Editing a minibinder against a bacterial ferredoxin

The target was ferredoxin from Pseudoramibacter alactolyticus.

Target sequence: MPITNGPLPMFRERKRKDNQSHDSKRRKKQMAKAKADTDLCKGCRLCVGVCPVKAIEPLTEVNKKGYEIIRIDEEACIGCGQCYVMCPDYVFTVE

Starting binder: PISPERLKKGLKNFLENAEARGLEGADKVMEAVEKKGKTPKEMLDIFLTEASKAVEKSGSEDAREFFDKFADNLKKNVEKAIAQ

A model of the two together, with the target as the first chain:
Amino acid sequence: MPITNGPLPMFRERKRKDNQSHDSKRRKKQMAKAKADTDLCKGCRLCVGVCPVKAIEPLTEVNKKGYEIIRIDEEACIGCGQCYVMCPDYVFTVE
Amino acid sequence: PISPERLKKGLKNFLENAEARGLEGADKVMEAVEKKGKTPKEMLDIFLTEASKAVEKSGSEDAREFFDKFADNLKKNVEKAIAQ
């Protein structure tokens, strides 16, 4: 039963630098992230207030209709969908 | 007010992030929401109940921490979206 023969279980499979199997599952599971169609935004800022990780930044830049828009920090976004749920103008999708 | 379809997708997105942190049984949670939730309010209530159970059964500290940190935010925001 030489489990010790195995390579690191290898350091494990889960522990090799990439831990291939583990990382693969995470990549397949890729967390969805919020995306914004800012042309639909009307500047209400509800999304800024509901984001629990404050990934949504209000901007002074305006869209074609003159409304101040927002930007999403996709690295900070956890994909929770609160902005999607809250926005009355359907600015967000989560994919 | 938020449609059931949009809410379902938002709840699903929340669960996918919990799954990334070790939640198990997300399929069963969403199945219950889809079969029993006829209104957005019912969908939310079912979701919170079933997801809480799934968190407890999973035993994942990371998933529990995620749920504890963000489920109240989800609840408040969905309730506001329903009231719009």

Every structure and outcome below came from computational predictions of the complex, and none was measured.

The first variant carried K9R in the binder's first helix and Q84L at its C-terminal end, and the predicted verdict was weaker binding. One edit kept a positive charge, while the other traded a polar amide for a hydrophobic side chain. Neither this variant nor the starting design could be placed reliably on the target, so there were no contacts to explain the result. The start remained the incumbent, the best design so far.

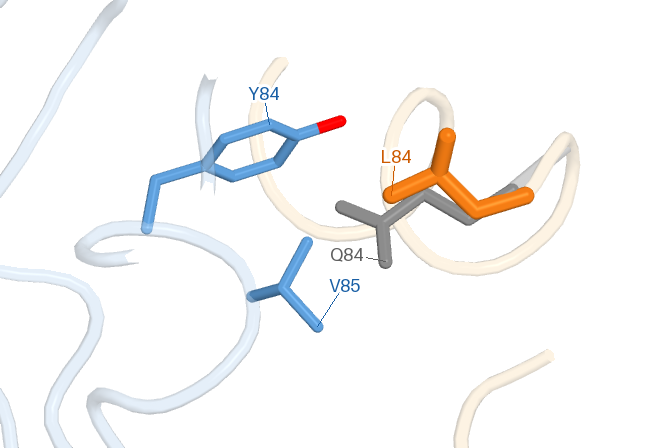
Q84L near target Tyr84 and Val85, with the old binder laid onto the new pose, the old side chain in gray, the new one in orange and target residues in blue. Dashes in these pictures mark polar contacts in a single prediction; a bond that most other predictions lack is treated as absent in the text.

In the model, I2S in the binder's N-terminal loop and N77Q in its fourth helix appeared to leave it worse at binding. Ser2 gave up a branched hydrophobic group, and Gln77 lengthened an amide by one carbon. The binding mode stayed uncertain, and both edits were dropped.

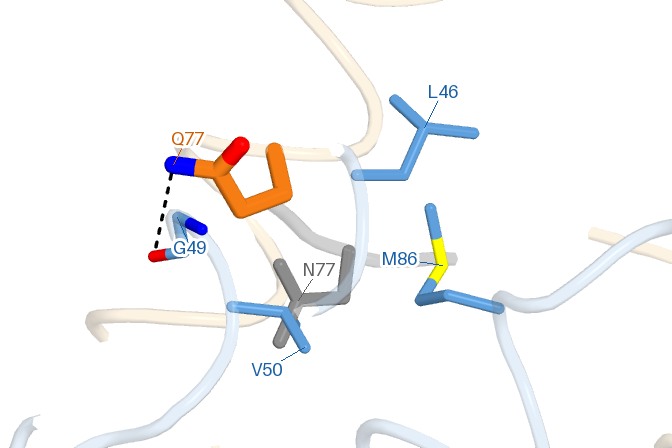
N77Q near target Leu46, Gly49, Val50 and Met86, with the old binder laid onto the new pose.

With N17D and R21I in the first helix and F66L in the fourth, the binder was predicted to rank below the incumbent. The first two edits made it more negative, and the third replaced an aromatic ring with a smaller aliphatic group. Without a trustworthy pose, the loss could not be traced to any contact.

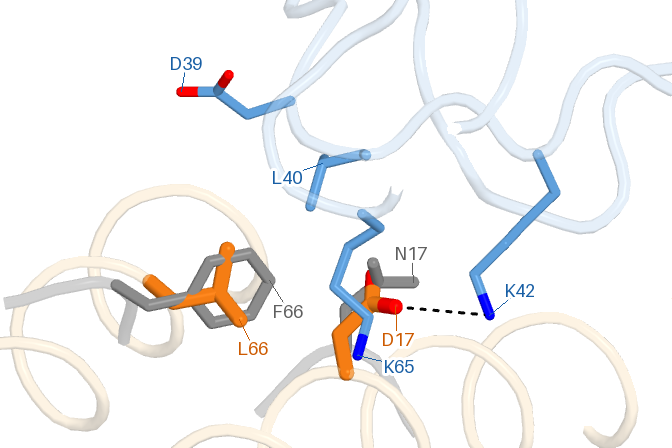
N17D and F66L with target Asp39, Leu40, Lys42 and Lys65, the old binder overlaid on the new pose.

Combining F14H in the first helix with F70Y and N77L in the fourth weakened predicted binding. Two of the binder's phenylalanines became more polar rings, while position 77 lost its hydrogen-bonding side chain. The model again settled on no clear arrangement, leaving the cause open.

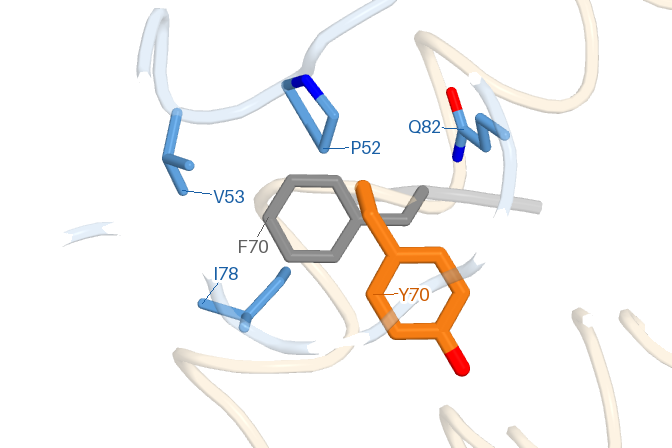
F70Y beside target Pro52, Val53, Ile78 and Gln82.

The next edits were R6V and N13M in the first helix and A81Q in the fourth, and the computed effect on binding was destabilizing. The first helix became more hydrophobic and lost a positive charge, but the binder still found no definite place on the target.

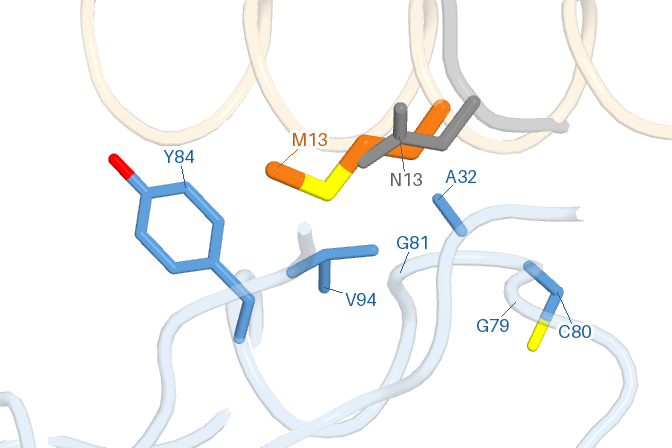
N13M among target Ala32, Gly79, Cys80, Gly81, Tyr84 and Val94.

As modelled, R6Q in the first helix with N73M and N77S in the fourth seemed to make a poorer binder. This variant neutralized an arginine and swapped two asparagines, a helical turn apart, for a flexible hydrophobic chain and a small hydroxyl. Its position was too uncertain to show which edit mattered.

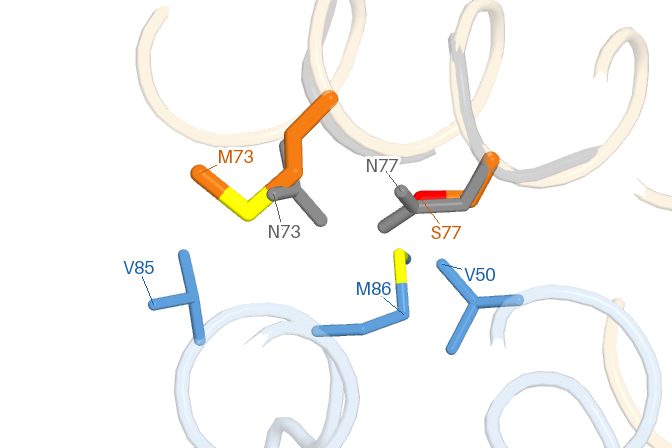
N77S and N73M near target Val50, Val85 and Met86, with the old binder laid onto the new pose.

Carrying F14Q in the first helix and F70Y and L74T in the fourth, the binder fell behind the incumbent in the prediction. All three edits made hydrophobic positions more polar. That could disturb packing within a helical bundle or against a partner, but no dependable complex emerged to test either idea.

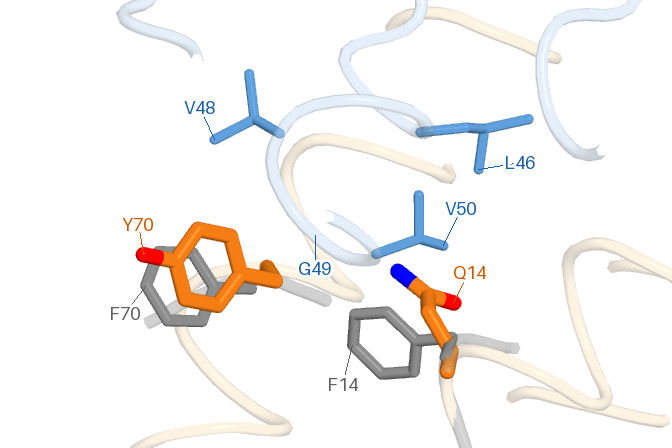
F70Y and F14Q near target Leu46, Val48, Gly49 and Val50, the old binder overlaid on the new pose.

K8R in the first helix and F70L in the fourth left predicted binding essentially unchanged. Each edit preserved the broad character of its position, positive at 8 and hydrophobic at 70, which may be why the pair made little difference. The pose remained unresolved, and the incumbent stayed.

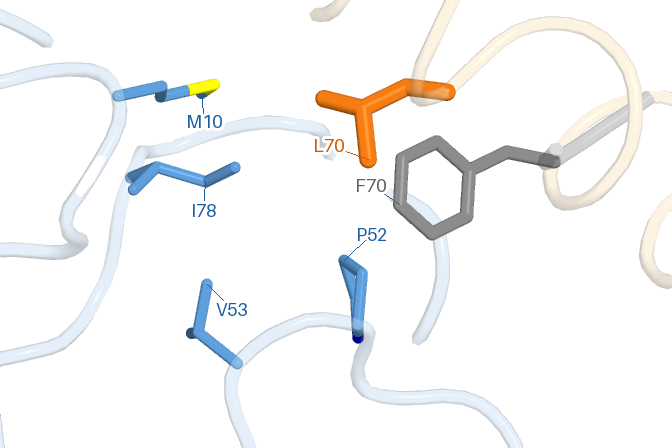
F70L beside target Met10, Pro52, Val53 and Ile78.

For N73P and L74Y, neighbors in the binder's fourth helix, the predicted verdict was a less stable complex. Proline lacks the backbone hydrogen that a helix uses for hydrogen bonding, so distortion was one plausible cause. The bulky tyrosine arrived with it, however, and there were no reliable contacts to tell their effects apart.

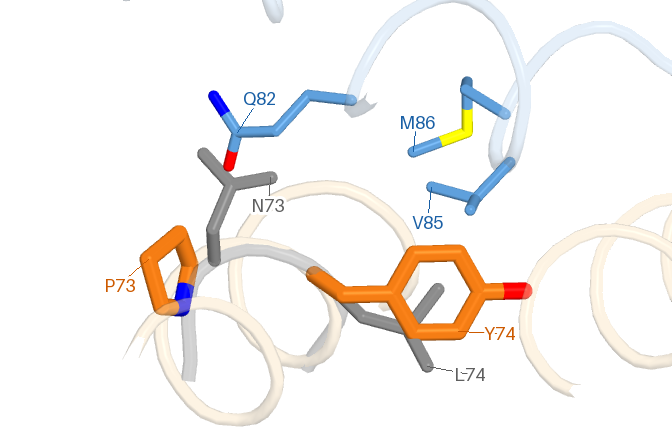
L74Y and N73P near target Gln82, Val85 and Met86, with the old binder laid onto the new pose.

In the model, N13I and R21K in the first helix and D68N in the fourth appeared to leave the binder far better at binding. It now took a well-defined pose, with its Ile13 resting against target Cys80, Gly81, Tyr84 and Val94. Binder Lys21 and Asn68 made no consistent contact with the target.

Isoleucine suits such a patch: glycine leaves room for a side chain to approach, and tyrosine and valine offer nonpolar surfaces that an asparagine would match poorly. N13I was therefore the likeliest contributor, although no variant isolated it. All three edits were carried forward in the new incumbent.

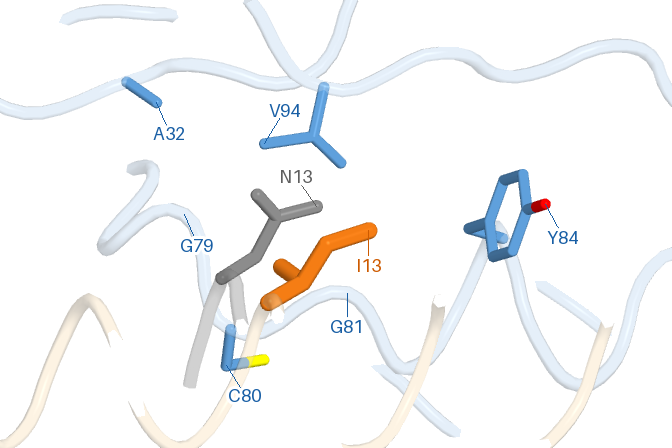
N13I among target Ala32, Gly79, Cys80, Gly81, Tyr84 and Val94.

With N17A in the first helix and L74F in the fourth, the binder was predicted to rank far above that incumbent. Binder Asn17 had lain against target Gly79 and hydrogen-bonded to its backbone, whereas Ala17 only grazed Ile78, Gly79 and Cys80. Binder Phe74 leaned on target Gln82, as the leucine had. Elsewhere, binder Phe14 gained contact with target Cys80, and binder Gln84 lost a hydrogen bond to the backbone of target Met86.

The design thus improved despite giving up hydrogen bonds. A small, helix-favoring alanine may have let the target loop sit more comfortably, or the broad phenyl ring may have covered Gln82 better. Both edits were kept, and this variant became the incumbent.

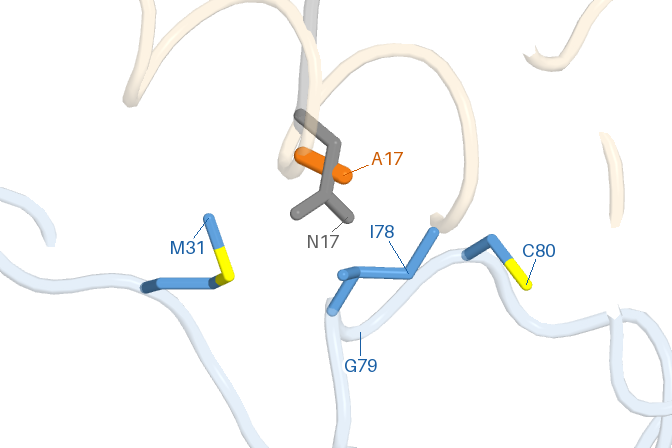
N17A facing target Met31, Ile78, Gly79 and Cys80.

K21Q in the first helix and A81Q in the fourth left computed binding about where it was. Binder position 21 only brushed target Met31 with either side chain. Gln81 kept the alanine's contact with target Val85, added a hydrogen bond to its backbone and reached Met86, but binder Lys80 lost its own contact with Met86. The gains and the loss may have cancelled, and neither edit was kept.

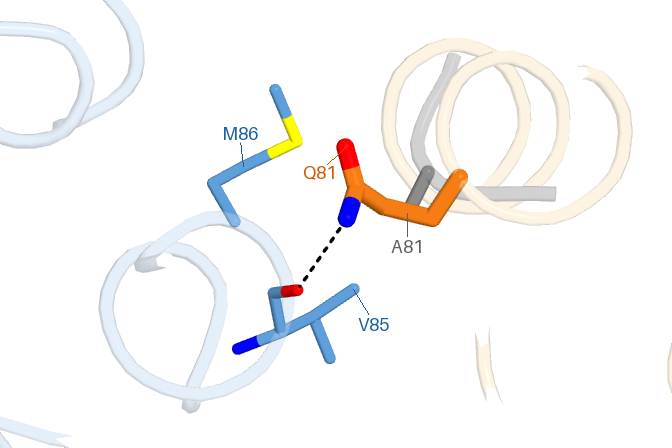
A81Q beside target Val85 and Met86.

Another variant combined R6Y in the first helix with K80Y and A81L in the fourth, and the predicted effect on binding was strongly destabilizing. Like the arginine, binder Tyr6 hydrogen-bonded to the backbone of target Tyr84 and lay against Tyr84 and Tyr90, and it also touched Val85. Binder Tyr80 stayed on target Met86, binder Leu81 spread from Val85 to Met86, and binder Asn73 gained a hydrogen bond to target Gln82.

These contacts did not explain so large a drop. One possibility was the removal of two positive charges, and another was crowding from bulkier side chains.

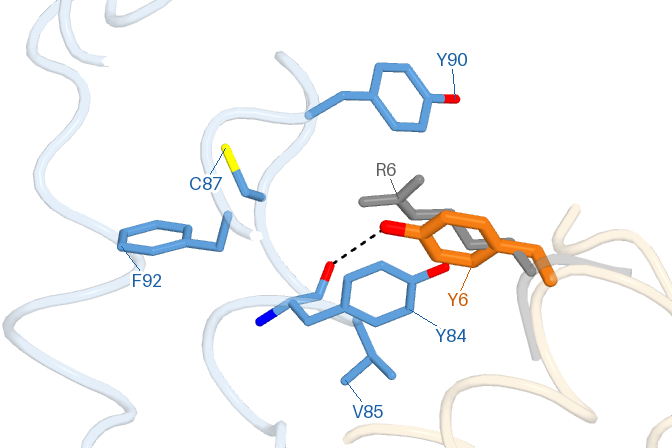
R6Y among target Tyr84, Val85, Cys87, Tyr90 and Phe92.

As modelled, I2A in the N-terminal loop with A17Y and K21H in the first helix made a far poorer binder, which no longer had a clear pose. In the incumbent, Ile2 had rested on target Val85, Ala17 had skimmed the target loop from Ile78 to Cys80, and Lys21 had just reached Met31. A tyrosine may have been too large for the space beside that loop, though trimming the hydrophobic Ile2 could also have hurt.

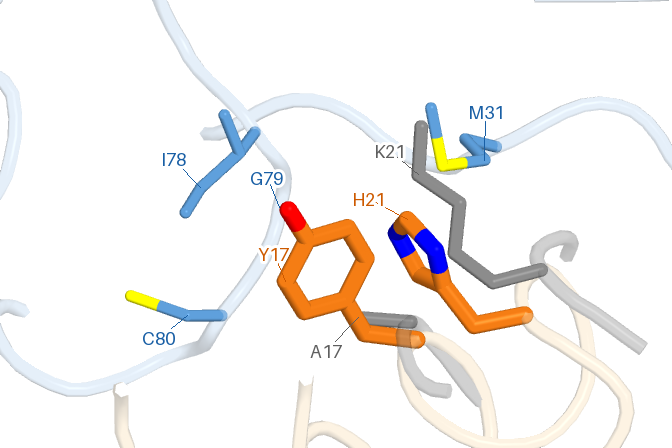
A17Y and K21H with target Met31, Ile78, Gly79 and Cys80.

With F14M and E16Q, both in the first helix, the binder's predicted rank was below the incumbent's. Met14 kept the phenylalanine's contact with target Cys80, and Gln16 lightly touched target Ala32, where the glutamate had had no regular partner. The pose also shifted: binder Ala51 met target Phe11, and binder Ser52 lay against target Met10 and hydrogen-bonded to its backbone. The rigid ring at position 14 may have supported the earlier arrangement better than a flexible methionine could.

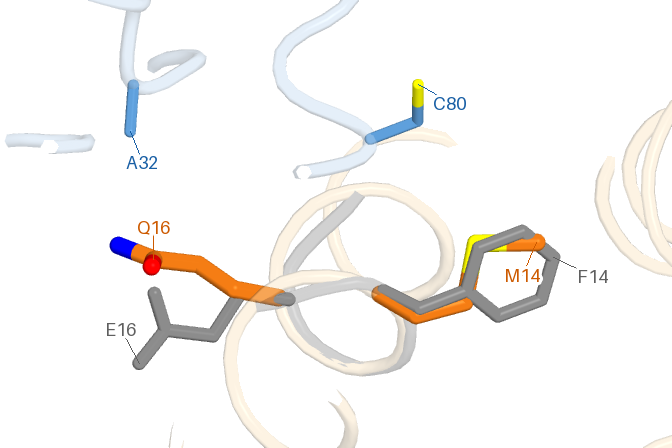
F14M and E16Q near target Ala32 and Cys80, with the old binder laid onto the new pose.

R6Y, K9Y and A17Y, all along the first helix, greatly weakened predicted binding. Binder Arg6 and Lys9 had both lain against target Tyr84, and Ala17 had sat by the loop around Gly79. With tyrosines in their place, the binder could no longer be positioned with confidence. R6Y and A17Y had each now appeared in two large losses, consistent with a poor fit for bulky rings there, although neither was tried alone.

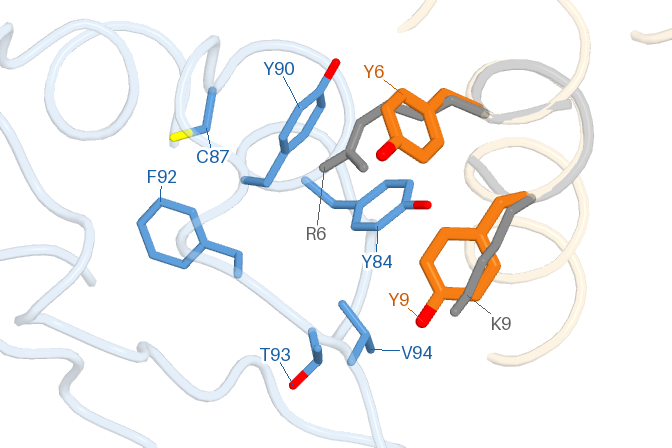
R6Y and K9Y near target Tyr84, Tyr90, Phe92 and Val94, with the variant laid onto the earlier design's pose.

For R6E in the first helix and N73S in the fourth, the computed verdict was much weaker binding, and the defined pose was lost. Binder Asn73 had made only glancing contact with target Pro52 and Gln82, so suspicion fell mainly on position 6. Arginine can lie along aromatic rings and donate a hydrogen bond to a backbone carbonyl, while the shorter, negative glutamate is poorly suited to either role at target Tyr84 and Tyr90.

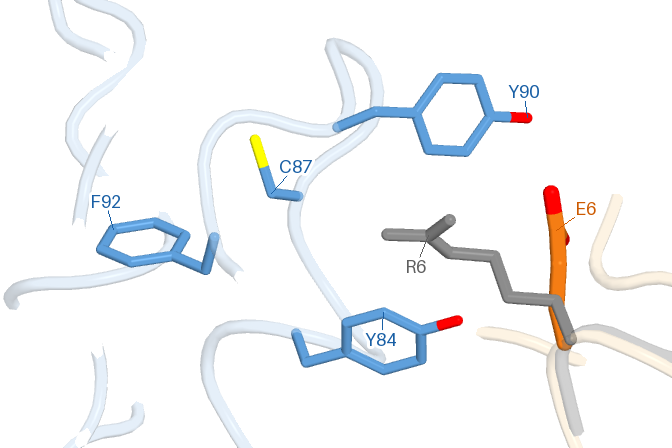
R6E near target Tyr84, Cys87, Tyr90 and Phe92, with the variant laid onto the earlier design's pose.

In the model, R6H, F14H and E16K in the first helix appeared to leave the binder worse at binding. His6 preserved the arginine's contacts and added a hydrogen bond to target Tyr90. His14 exchanged packing on target Cys80 for a hydrogen bond to its backbone, and Lys16 gained contact with target Ala32. Binder Ala81 also reached target Met86, while binder Phe70 lost target Val53. Polar groups must shed water to pair up, so the new hydrogen bonds may not have repaid the lost hydrophobic packing.

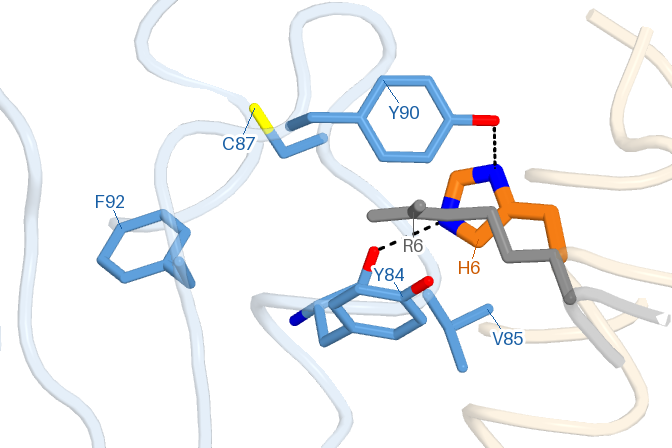
R6H among target Tyr84, Val85, Cys87, Tyr90 and Phe92.

The best design overall was the one carrying N13I, R21K and D68N together with N17A and L74F. It had a confidently modelled interface and was predicted to bind far better than the start.

Final binder: PISPERLKKGLKIFLEAAEAKGLEGADKVMEAVEKKGKTPKEMLDIFLTEASKAVEKSGSEDAREFFNKFADNFKKNVEKAIAQ

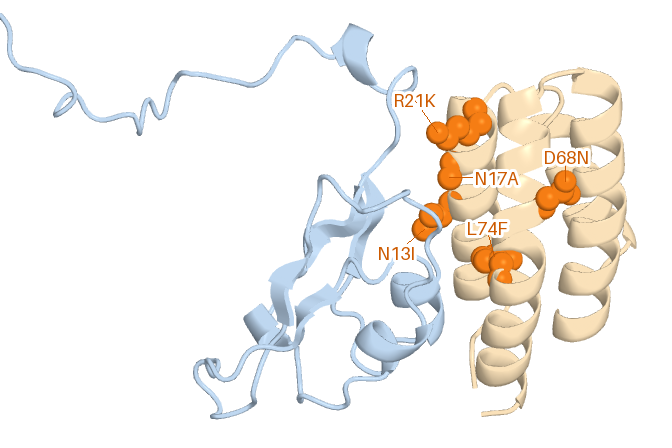
The whole final complex, with the target in pale blue, the binder in pale orange and the side chains that differ from the start as orange spheres.

For this target, the predictions favored a largely hydrophobic face built from the binder's first and fourth helices. On the first, that meant a branched nonpolar Ile13 against target Gly81, Tyr84 and Val94, an aromatic Phe14 on Cys80, and a small Ala17 beside the Gly79 loop. Long, positive side chains at binder positions 6 and 9 lay along target Tyr84, with Arg6 also bonding to its backbone and reaching Tyr90. At either end, binder Ile2 met target Val85 and binder Ala20 met target Met31.

On the fourth helix, the favored design placed Phe70 on target Pro52, Val53 and Ile78, and Phe74 on Gln82. Its Asn77 hydrogen-bonded to target Gln82 while touching Val50 and Met86, and its Lys80 and Ala81 rested on Met86 and Val85, respectively.

Because the edits always came in groups, preferences at single positions remained inferences. Within that limit, the predictions argued against replacing binder Arg6, putting a large ring at position 17, or making position 14 polar or flexible. They also gave no reason to chase extra contacts or hydrogen bonds at the expense of existing nonpolar packing.